Q: The target is a response regulator receiver protein from Pseudoxanthomonas, with this sequence: MSAPAKVLLVEDQFELRDLLCDVLQDMGMEVRTADDGNAALRILEEWPCDVLFSDIHMPGGVDGLALAATLLERHPEARVILASGHPRYQLAPLPAGTRFLQKPFRLGQFTDLIREALPA

The starting minibinder is: STPEVRALERRIRKLEDRLDFIKLGFQNGDFDRFSPGIRAKAFRVAKELVKKHAEAVRAWEAAVRRAQ

Predicted complex (target, then binder):
């Protein structure tokens, strides 16, 4: 059996973070969570993931685009899903290997994108 | 508007985004595909977010009055 997919989930709302972590674990994934971009960077230093999910806009100096660039520079095979309340055309171009999820979104959109980001 | 009012408006929008996510999940049966504990937790998350949203709206109303 192959090792479970590694997902880093970055979400500042504890209750939602906890719920989405449970969802991903129920899907058979190995999940780590962070509540901001700085915490996520520390995790990525020692635990490169297969998929990163993050909001683009986060306080504290490290946003989702910075996280994506950091991960993909060292691990171009990784995939990133970035969420925003702004439509995609209002954002800077996204790095290769990233997908966009406009808020509000459904759980089904979230889980489908995560599964699509993983190799078959 | 004041920095306080703007911060509360951002908090309200974030809470509404999370509530929309949960509401759409229940409306479309999205939680039914997972272990029963996940659906139960989603209900608890919704209740907490409704509470936090109501609190943020009340705070916003007070801040708007103070700024006038």
């Amino acid at each position: 059996m192959s090792a479970p997919a590694k997902v880093l989930l970055v979400e500042d709302q504890f209750e939602l973070r906890d719920l989405l972590c449970d969802v991903l674990q129920d899907m058979g994934m190995e999940v780590r969570t962070a509540d901001d971009g700085n915490a996520a960077l520390r995790i990525l230093e020692e635990w490169p993931c297969d998929v990163l999910f993050s909001d683009i806009h986060m306080p504290g100096g490290v946003d989702g685009l910075a996280l994506a660039a950091t991960l993909l520079e060292r691990h171009p095979e990784a995939r990133v899903i970035l969420a925003s309340g702004h439509p995609r055309y209002q954002l800077a171009p996204l790095p290769a290997g990233t997908r966009f999820l406009q808020k509000p979104f459904r759980l089904g959109q979230f889980t489908d994108l995560i599964r699509e980001a993983l190799p078959a | 508007s004041t920095p306080e009012v703007r911060a509360l408006e951002r908090r309200i929008r974030k809470l509404e985004d999370r509530l929309d996510f949960i509401k759409l999940g229940f409306q479309n049966g999205d939680f039914d595909r997972f272990s029963p504990g996940i659906r139960a937790k989603a209900f608890r998350v919704a209740k907490e977010l409704v509470k936090k949203h109501a609190e943020a709206v009340r705070a916003w109303e007070a801040a708007v009055r103070r700024a006038q």

A: All structures and outcomes here are computed predictions, with no binding measurements behind them.

Q: The first round makes the mutation L15->M in the binder's first helix. What happens?

A: Predicted affinity is about the same. L15 only grazes the target's Q13, and methionine finds no lasting contact, so there seems to be little at stake. The starting design remains the parent sequence, the best so far, on which each mutation is made.

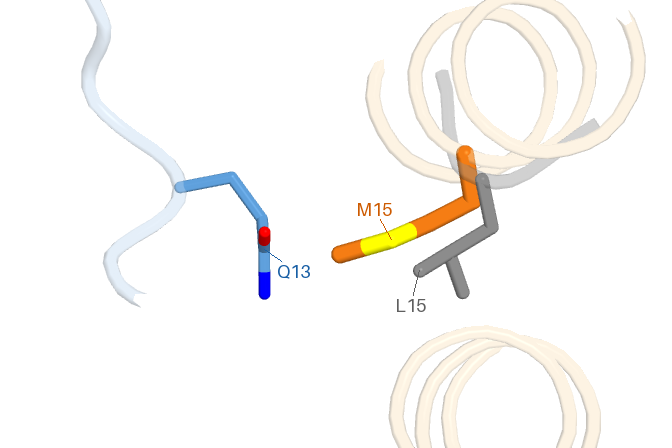
L15->M near the target's Q13, with the old side chain in gray, the new one in orange and target residues in blue. These views use one predicted model apiece and draw its polar contacts as dashes; some don't hold up in repeat predictions, and the text doesn't count them.

Q: What about K14->E in the same helix?

A: It ranks level with the parent sequence, and K14 stays. A salt bridge to the target's D12 gives way to two neighboring negative charges, so the lack of a penalty suggests that this bridge contributes little.

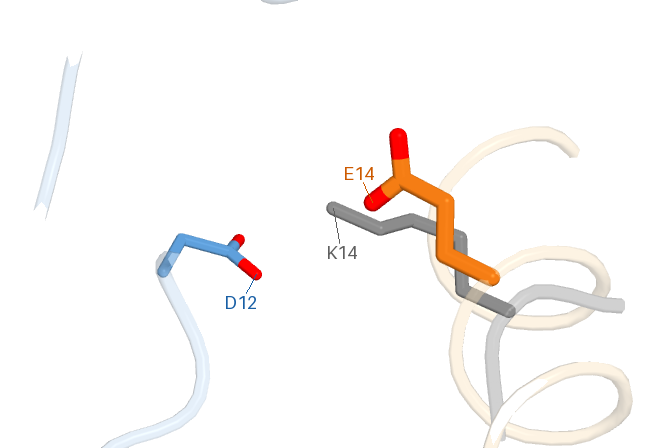
K14->E beside the target's D12.

Q: And V45->K, in the second helix?

A: The variant performs about equally in silico and is not kept. Valine rests against the target's E15 and L19. Lysine keeps the E15 contact but trades L19 for a salt bridge to the target's D18. The binder's I22 also meets L19, and its L49 and K52 settle against E15, so gains and losses may balance.

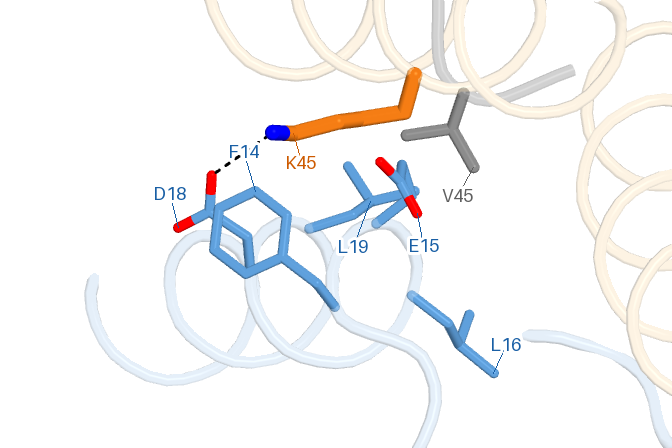
V45->K with the target's E15, D18 and L19.

Q: What does F31->K do, in the loop between those helices?

A: It gives a poorer predicted binder, so F31 stays. The ring lies against the target's L19 and L107, whereas lysine merely brushes Q13, with the binder docked differently. A charged side chain is probably a poor partner for those two leucines.

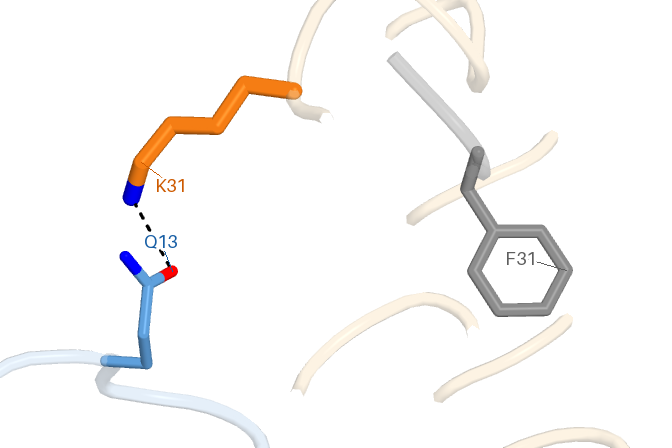
F31->K near the target's Q13, with the old binder superimposed on the new pose.

Q: Back in the second helix, how does V45->I fare?

A: It ranks lower and is dropped. Isoleucine touches the same target residues as valine, E15 and L19, so the contacts do not explain the decline.

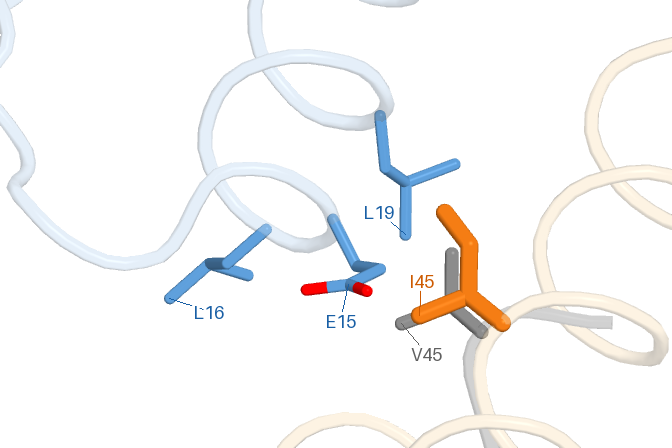
V45->I with the target's E15, L16 and L19.

Q: The next round makes I22->E in the first helix. What is the result?

A: Predicted affinity falls sharply, and I22 is retained. Isoleucine only skims the target's L19, and glutamate holds no consistent contact, but the interface shifts elsewhere. The binder's F21 loses the target's L20 and R106, and its N28 also loses R106. In exchange, the binder's R33 pairs with D112 and its F34 reaches G108 and T111. A charge near the target's hydrophobic surface may disturb how the binder sits.

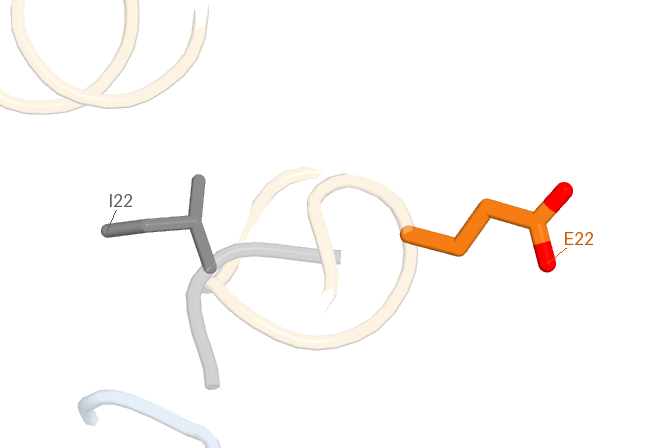
I22->E, with the old binder superimposed on the new pose and no target residue near enough to draw.

Q: What about E48->S in the second helix?

A: The ranking is essentially unchanged, as is the parent sequence. E48 sits against the target's E15, acid beside acid. Serine keeps the contact and forms a hydrogen bond, yet relieving the repulsion is apparently not enough to help.

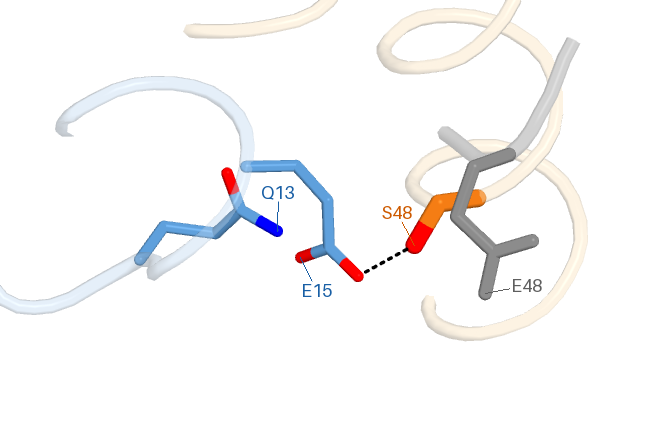
E48->S with the target's Q13 and E15.

Q: And F21->R in the first helix?

A: This is expected to be a weaker binder and is set aside. Phenylalanine nestles among the target's L16, L20, F105, R106 and L107. Arginine keeps only F105 of these, forming a salt bridge with E11 but approaching the positive K103. The binder's I22 and D30 gain contacts, while its F31 and F34 each lose a target leucine. The new pairing probably cannot replace an aromatic ring in so hydrophobic a site.

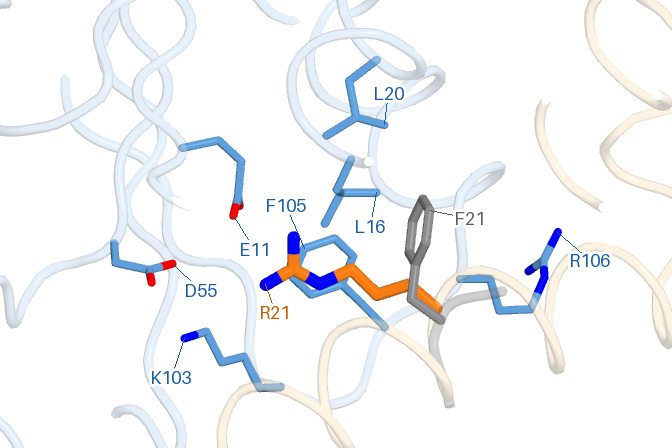
F21->R among the target's E11, L16, L20, K103, F105 and R106.

Q: How does E48->V do in the second helix?

A: Predicted affinity rises, and V48 enters the parent sequence. Valine touches the target's E15 without the charge repulsion, and the binder's D30 gains a hydrogen bond to the backbone of the target's G108. Since serine also removes the charge, valine's compact, nonpolar shape probably matters too.

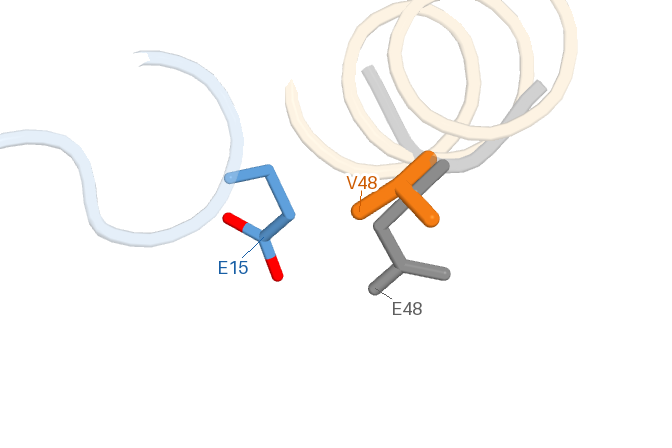
E48->V beside the target's E15.

Q: What follows from D30->L in the loop?

A: It underperforms badly in silico, so D30 stays. Leucine still touches the target's L107 but can make neither the salt bridge to R106 nor the hydrogen bond to G108. The binder's D17 and N28 also lose contact with the target's K103 and R106, respectively. Aspartate's polar bonds likely hold this side of the interface in place.

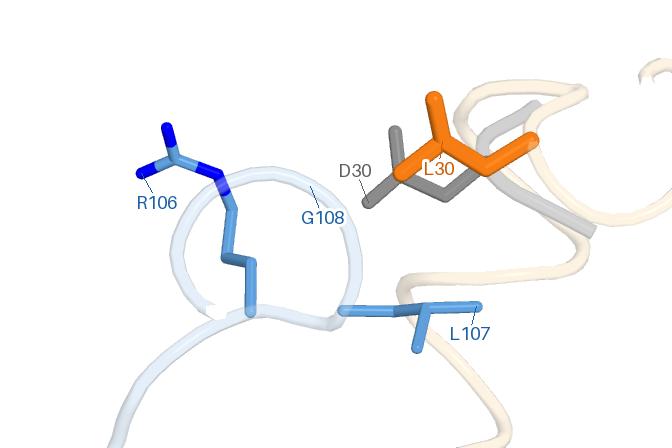
D30->L with the target's R106, L107 and G108.

Q: And V48->Q in the second helix?

A: The variant ranks lower, and valine is kept. Both side chains touch the target's E15, so the contacts say little about why. A preference for a nonpolar residue would fit the results for glutamate, serine and glutamine alike.

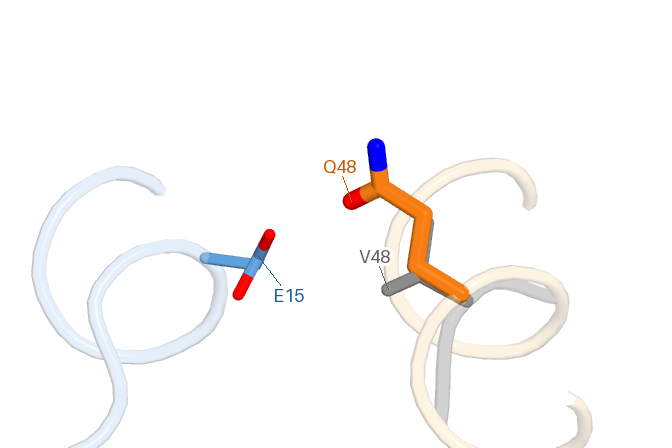
V48->Q beside the target's E15.

Q: This round makes R18->D in the first helix. How does it compare?

A: It outperforms the parent sequence in silico and is carried forward with V48. Arginine forms salt bridges with the target's E11, D12 and D55, touches Q13 and L16, and lies near the positive K103. Aspartate keeps L16 but gives up those bridges and sits near the negative E11. Meanwhile, the binder's K14 gains a salt bridge to E11, and its K52 a hydrogen bond to Q13. The direct contacts do not account for the gain, though a shorter side chain may let its neighbors fit better.

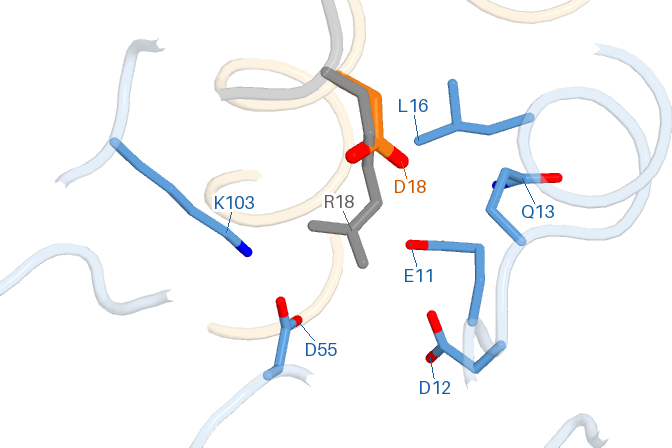
R18->D among the target's E11, D12, Q13, L16, D55 and K103.

Q: What about F31->L in the loop?

A: It is a poorer predicted binder and is not adopted. Leucine retains the target's L107 but loses L19, and the binder's K14 ends up near the target's like-charged K103. Taken with the lysine variant, this suggests the position needs the ring's reach as well as its hydrophobicity.

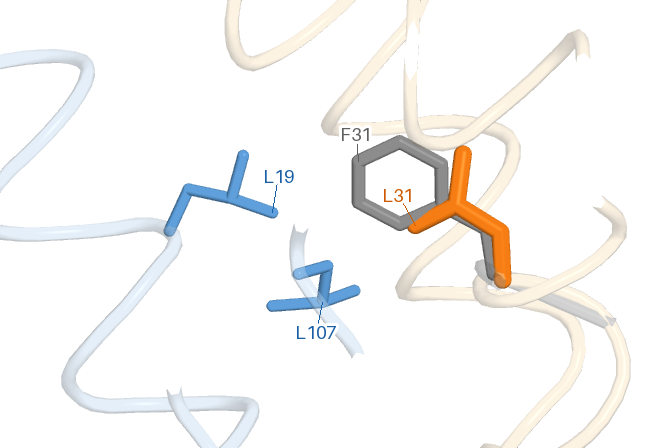
F31->L with the target's L19 and L107.

Q: What does D18->F do in the binder's first helix?

A: It ranks far lower, so aspartate remains. The ring adds the target's Q13 and E15 to the existing L16 contact. Elsewhere, however, the binder's L24 loses P104, its F31 loses L19, and its D30 loses the hydrogen bond to G108. As with arginine, bulk here may win local contacts at the expense of the overall fit.

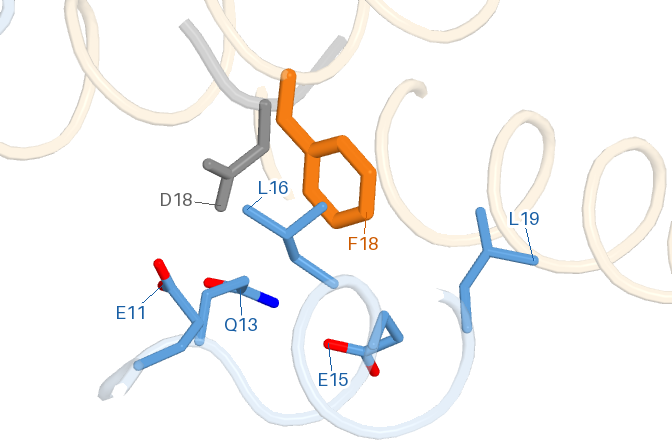
The binder's D18->F with the target's E11, Q13, E15 and L16.

Q: And K52->Q in the second helix?

A: Predicted affinity holds about steady, and K52 stays. Glutamine preserves the hydrogen bond to the target's Q13 but not the salt bridge to E15, while the binder's V45 regains contact with the target's L19. That bridge appears dispensable.

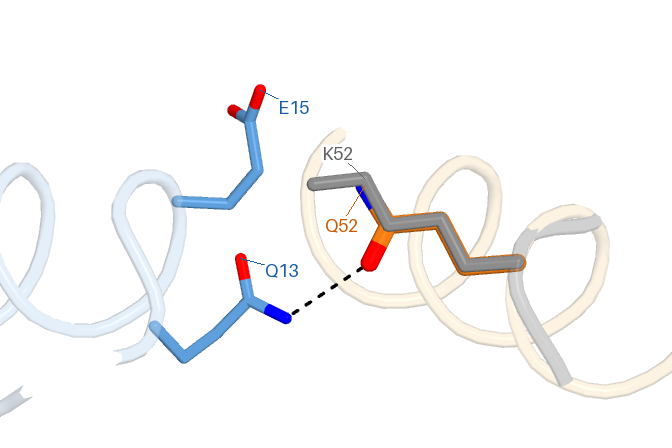
K52->Q with the target's Q13 and E15.

Q: How does V45->E fare in the same helix?

A: It is expected to be a much weaker binder, and valine is retained. Glutamate still touches the target's E15 but brings a negative charge close to the target's D18. The binder's D30 loses its bond to G108 and its F34 loses M27, while its K14 and D18 pick up new contacts. Because lysine is tolerated here, repulsion from this acidic stretch is a likely cause.

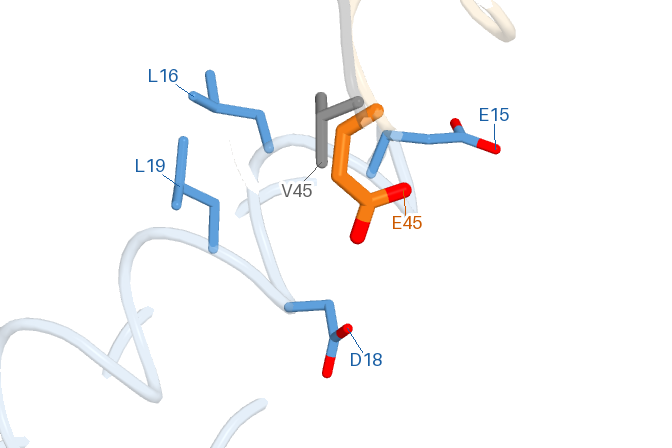
V45->E with the target's E15, L16, D18 and L19.

Q: Which design is best overall?

A: The one carrying E48->V and R18->D, which ranks far higher than the start and has a confidently predicted interface. Its sequence is: STPEVRALERRIRKLEDDLDFIKLGFQNGDFDRFSPGIRAKAFRVAKVLVKKHAEAVRAWEAAVRRAQ

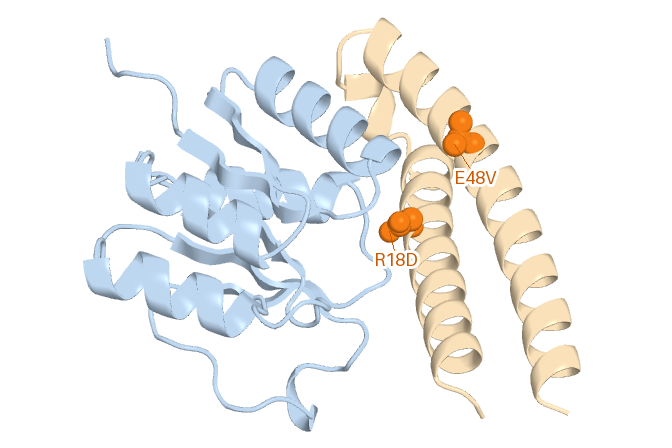
The whole final complex, with the target in pale blue, the binder in pale orange and the side chains that differ from the start as orange spheres.

Q: What does this target want from a binder?

A: The predictions favor aromatic rings at binder positions 21 and 31, covering the target's hydrophobic surface around L16, L19, L20 and L107. The binder's F34 and I38 extend that cover to the target's V23, though neither is varied here. The predictions also favor aspartate at 30, bonded to the target's R106 and G108, and isoleucine at 22 despite its slight contact. Compact side chains do well elsewhere: aspartate at 18, and valine at 45 and 48, with lysine tolerated at 45.

They disfavor positive charge at 21 or 31, leucine at 30 or 31, glutamate at 22 or 45, isoleucine at 45, polar residues at 48 and bulk at 18. Positions 14, 15 and 52 accept the mutations tried. Overall, preserving the hydrophobic center and the bonds of the binder's D30 appears to count for more in predicted affinity than pairing every acid on the target with a positive charge.